# Mutating a minibinder against the molecular chaperone Tir

Target, Enterococcus Tir (possibly a single domain of it): MAKRVFFSFYYENDLSRALVVKNNWALKENEESGFISNSEFERMKRDGDEAIERWIDKQIAGTSVTVVLIGSETLDSKYVQYAIKKSYELGNAIIALKIGKIKNLSQQTSISQSVVKIVGKKNNGELLWFDEIIDREYDYIKNDGYNNLEKWINDVDKVKER

Starting design, an 88-residue minibinder: GLQELLDEFFSLGEINKKNIHAAALVTLLGLYIERKITSDEFEIKFFEIQNDHQEKKGKFPPLERMQVDRMVEVIQFIYKIIKRRREQ

The target site combines a loop carrying S114, V116, K117 and I118, strands carrying G120, K121, L127 and W129, and the acidic helix residues D76, D131 and E132. The binder meets it with its third and fourth helices. All structures and outcomes here are computed, and none has been tested experimentally. Each variant mutates the running best, initially the starting design, and is compared with it.

## 1. K80E

Problem: Does K80E damage binding to the target?

Solution: It does; predicted binding suffers badly. Binder K80, on helix 4, lies against target W129 and forms salt bridges with D131 and E132. The variant cannot be placed reliably, probably because glutamate turns that attraction into repulsion.

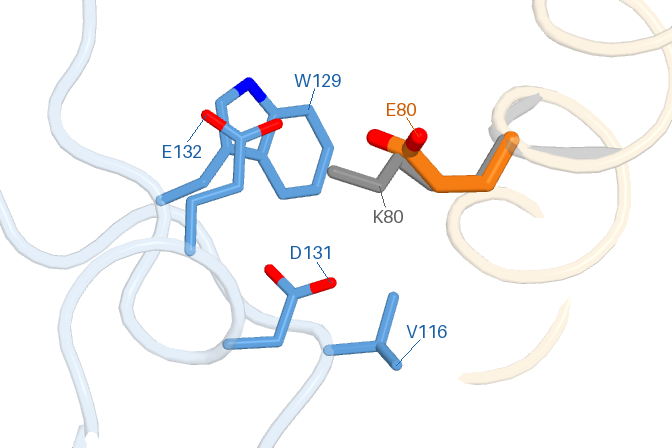
K80E overlaid on the earlier pose, with the old side chain gray, the new one orange, and target V116, W129, D131 and E132 blue. Dashes in these pictures mark polar contacts in a single prediction; some don't hold up in repeat predictions, and the text doesn't count them.

## 2. E43N

Problem: Would E43N disrupt binding?

Solution: Yes, modelled binding is severely disrupted. Binder E43, on helix 3, rests on target L127 and W129 and hydrogen-bonds to the tryptophan. Asparagine is shorter and neutral, so it may miss those contacts, though no dependable pose confirms this.

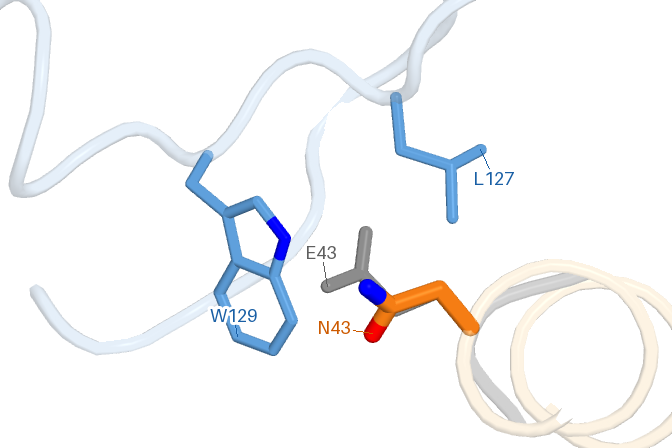
E43N beside target L127 and W129.

## 3. E43V

Problem: Does E43V make the binder bind better?

Solution: No, it is predicted to bind far worse, and its placement is uncertain. Valine's side chain cannot replace glutamate's hydrogen bond to target W129. Together with E43N, this suggests that the position needs reach as well as polarity.

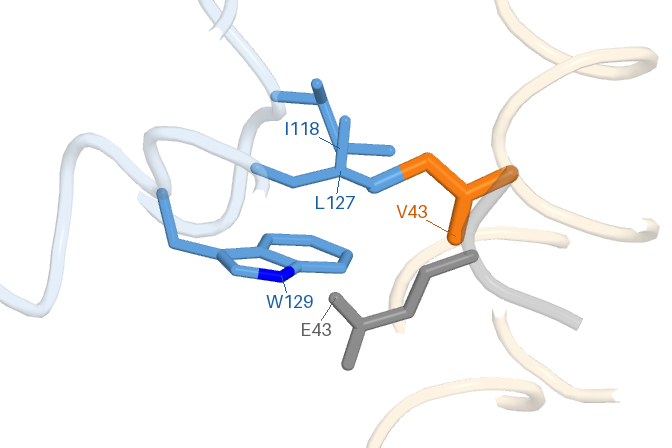
E43V with target I118, L127 and W129.

## 4. F47I

Problem: Would F47I bind any differently from the running best?

Solution: Yes, much more weakly in the prediction. Binder F47, on helix 3, covers target I118, G120, K121 and L127. The variant finds no convincing pose. A flat ring plausibly fits over the glycine in a way that branched isoleucine cannot.

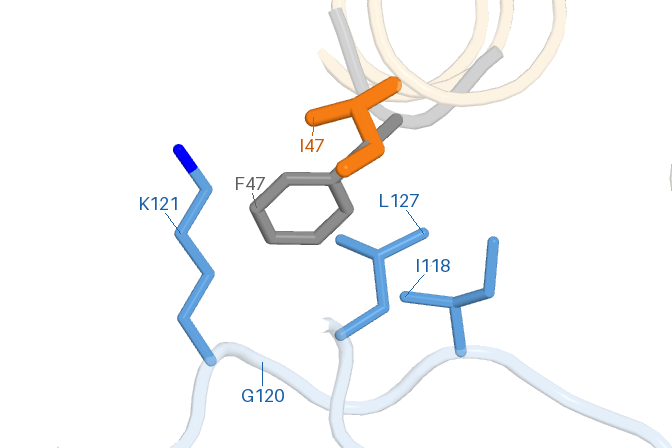
F47I with target I118, G120, K121 and L127.

## 5. K80Y

Problem: How should K80Y rank against the running best?

Solution: Far below it in predicted binding, with no trustworthy placement. Tyrosine could in principle lie against target W129, but it lacks the positive charge that pairs lysine with D131 and E132, a likely reason for the loss.

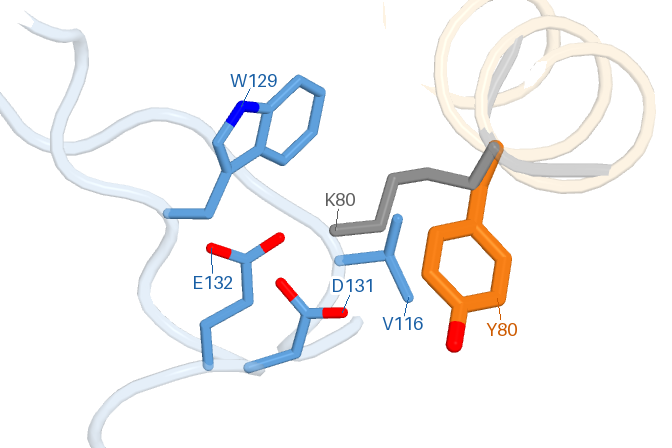
K80Y overlaid on the earlier pose, near target V116, W129, D131 and E132.

## 6. F77I

Problem: Does F77I damage binding?

Solution: It doesn't; predicted binding improves. On helix 4, binder F77 contacts target S114 and V116, whereas I77 keeps only V116. Binder E73 now settles against S114 and hydrogen-bonds to its backbone, perhaps because removing the ring makes room. F77I is carried forward.

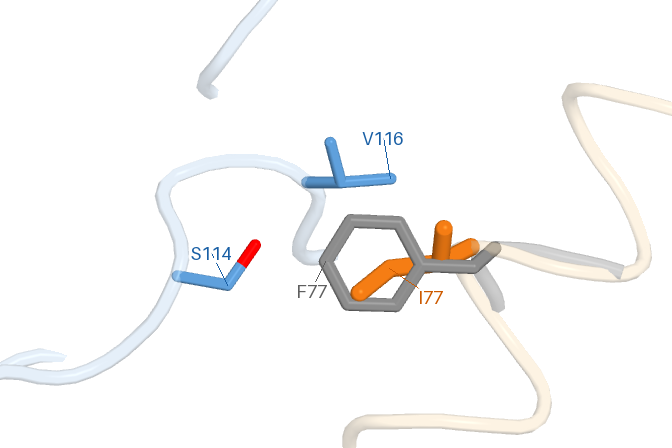
F77I beside target S114 and V116.

## 7. E73Y

Problem: Would the binder mutation E73Y disrupt binding?

Solution: Yes, computed binding falls sharply. This helix 4 glutamate hydrogen-bonds to the backbone of target S114. A bulky tyrosine may crowd the loop, but the variant's pose is too uncertain to tell.

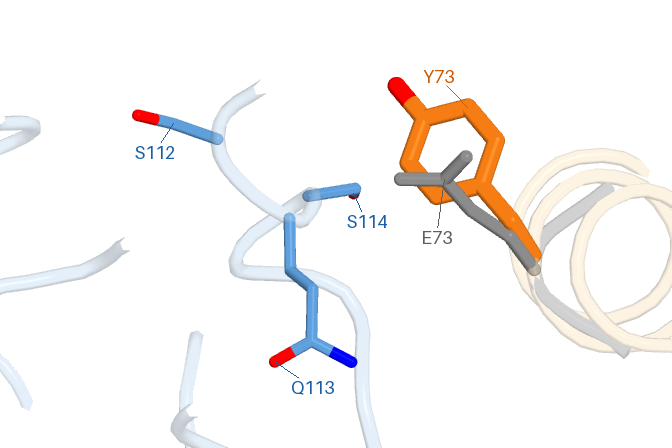
Binder E73Y overlaid on the earlier pose, near target S112, Q113 and S114.

## 8. K80T

Problem: Does K80T improve binding?

Solution: No, predicted binding is far worse. Binder K80 lies along target V116 and W129 while pairing with D131 and E132. Threonine only grazes V116 and W129 and makes no salt bridge. Glutamate, tyrosine and threonine all fare poorly, suggesting a need for a long, positive side chain.

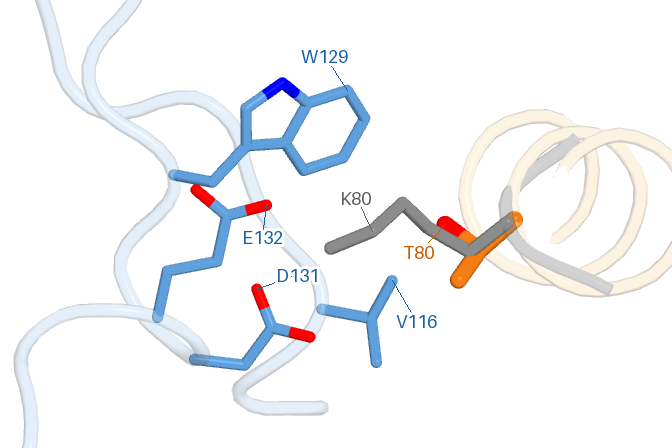
K80T with target V116, W129, D131 and E132.

## 9. D69N

Problem: Would D69N bind any differently from the running best?

Solution: Yes, it is expected to bind more strongly. Binder D69, on helix 4, has no lasting target contact, and N69 merely brushes target E73. Removing a negative charge near that glutamate may ease repulsion. D69N is carried forward.

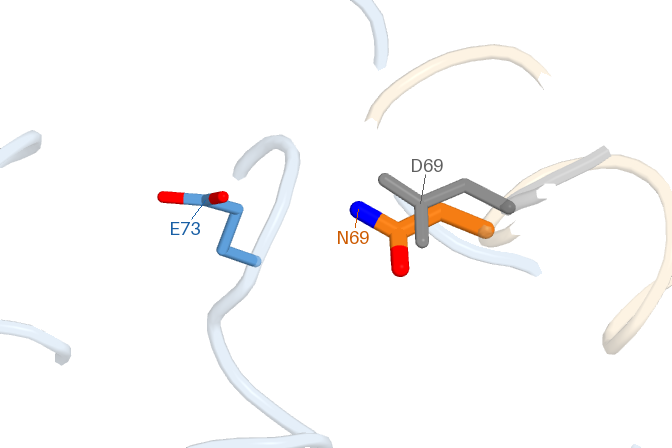
D69N near target E73.

## 10. E73D

Problem: How should the binder's E73D variant rank against the running best?

Solution: Above it in predicted binding. The shorter acid gives up the hydrogen bond to the target's S114 backbone but gains one to Q113 and a salt bridge with K117. Binder I77 also gains contact with S114. These gains appear to outweigh the nearby like charge of target D76. E73D is carried forward.

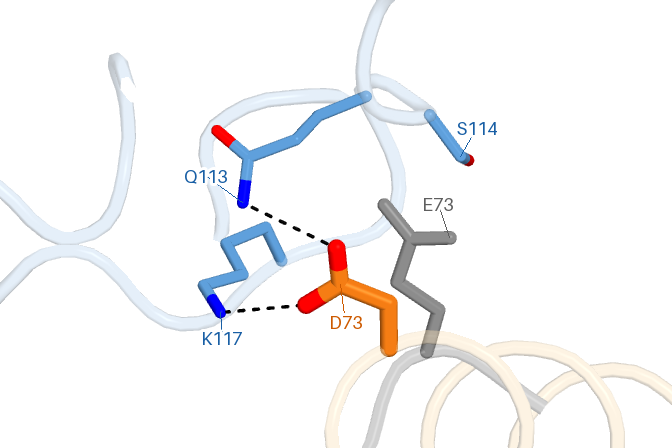
Binder E73D with target Q113, S114 and K117.

## 11. G58S

Problem: Does G58S damage binding?

Solution: It doesn't; modelled binding is about the same. Neither glycine nor serine at this helix 3 position steadily contacts the target, which fits the neutral result. The running best keeps G58.

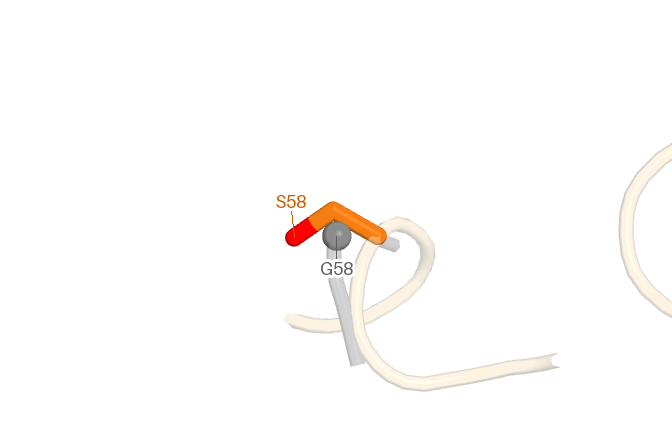
G58S, with no target residue close enough to draw.

## 12. Q50G

Problem: Would Q50G disrupt binding?

Solution: Yes, predicted binding weakens. Binder Q50, on helix 3, hydrogen-bonds to the backbone of target I118, and glycine has no side chain to do so. Packing is also lost between binder E43 and target W129, binder F47 and target G120, and binder Q54 and target D76. Glutamine may therefore help seat the whole helix.

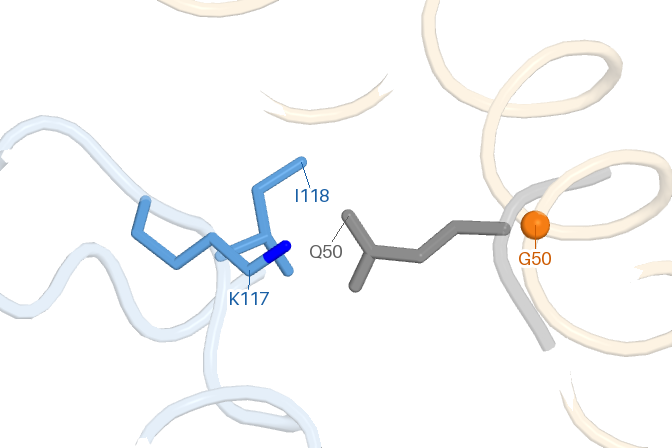
Q50G beside target K117 and I118.

## 13. Q54N

Problem: Does Q54N make the binder bind better?

Solution: No, computed binding stays about level. Both amides reach from helix 3 to rest against target D76, so the difference in length seems unimportant. The running best keeps Q54.

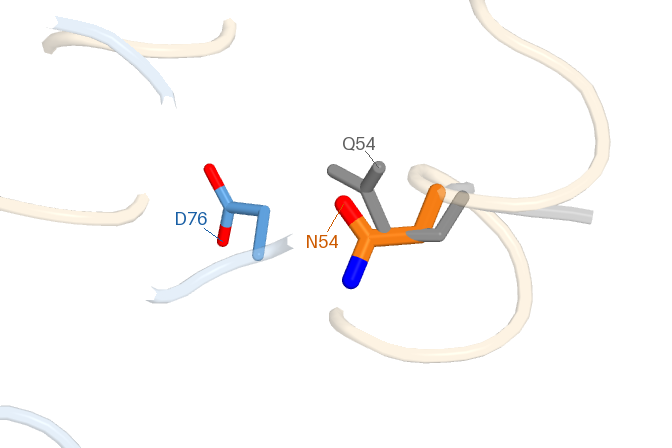
Q54N beside target D76.

## 14. F46L

Problem: Would F46L bind any differently from the running best?

Solution: Yes, more strongly, according to the prediction. On helix 3, both phenylalanine and leucine only skim target I118. Meanwhile, target V116 gains contact with binder Q76 and loses it with binder I77. These contacts do not clearly explain the improvement. F46L is carried forward.

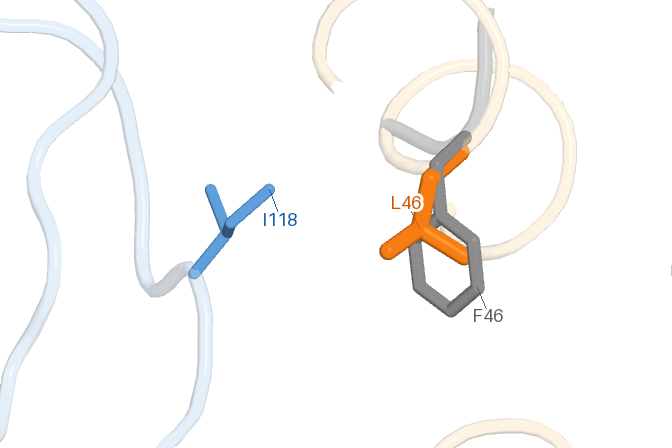
F46L beside target I118.

## 15. Q76Y

Problem: How should Q76Y rank against the running best?

Solution: Below it in predicted binding. Binder Q76, on helix 4, nestles among target V116, K117 and W129 and hydrogen-bonds to the I118 backbone. Tyrosine keeps these contacts and adds packing against I118, but the contacts of helix 3 change.

Binder F47 trades target L127 for V119, and binder Q50 gains packing against K117. Binder K57 swaps its salt bridge with target E73 for a hydrogen bond to Y10, and binder E43 loses its hydrogen bond to W129. The larger ring may cost more elsewhere than it gains locally, and Q76 stays.

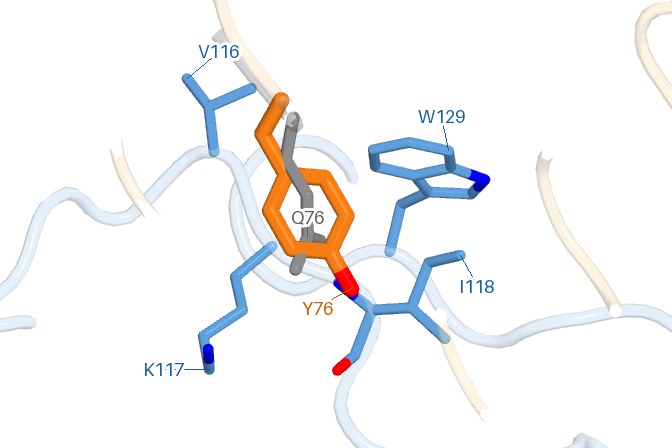
Q76Y with target V116, K117, I118 and W129.

## The overall best design

The best design carries F46L, D69N, E73D and F77I. It is predicted to bind far better than the start, and its interface is modelled with confidence.

Final sequence: GLQELLDEFFSLGEINKKNIHAAALVTLLGLYIERKITSDEFEIKLFEIQNDHQEKKGKFPPLERMQVNRMVDVIQIIYKIIKRRREQ

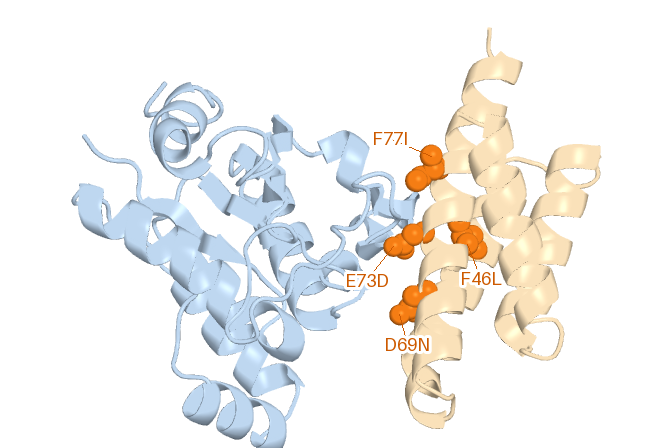
The final complex, with the target pale blue, the binder pale orange, and side chains that differ from the start as orange spheres.

## What this target wants from a binder

On binder helix 3, the predictions favor glutamate at 43 to hydrogen-bond with target W129, an aromatic ring at 47 over target I118, G120, K121 and L127, and glutamine at 50 to reach the I118 backbone. On helix 4, they favor lysine at 80 to cross target W129 and pair with D131 and E132, glutamine at 76 against the loop, and a short acid at 73 for target Q113 and K117.

Around this core, they prefer leucine at binder position 46 and isoleucine at 77 over phenylalanine, and a neutral amide at 69. The small changes tried at 54 and 58 matter little. They argue against removing the positive charge at 80, using shorter neutral residues at 43, losing the ring at 47 or the side chain at 50, and placing bulky tyrosine at 73 or 76.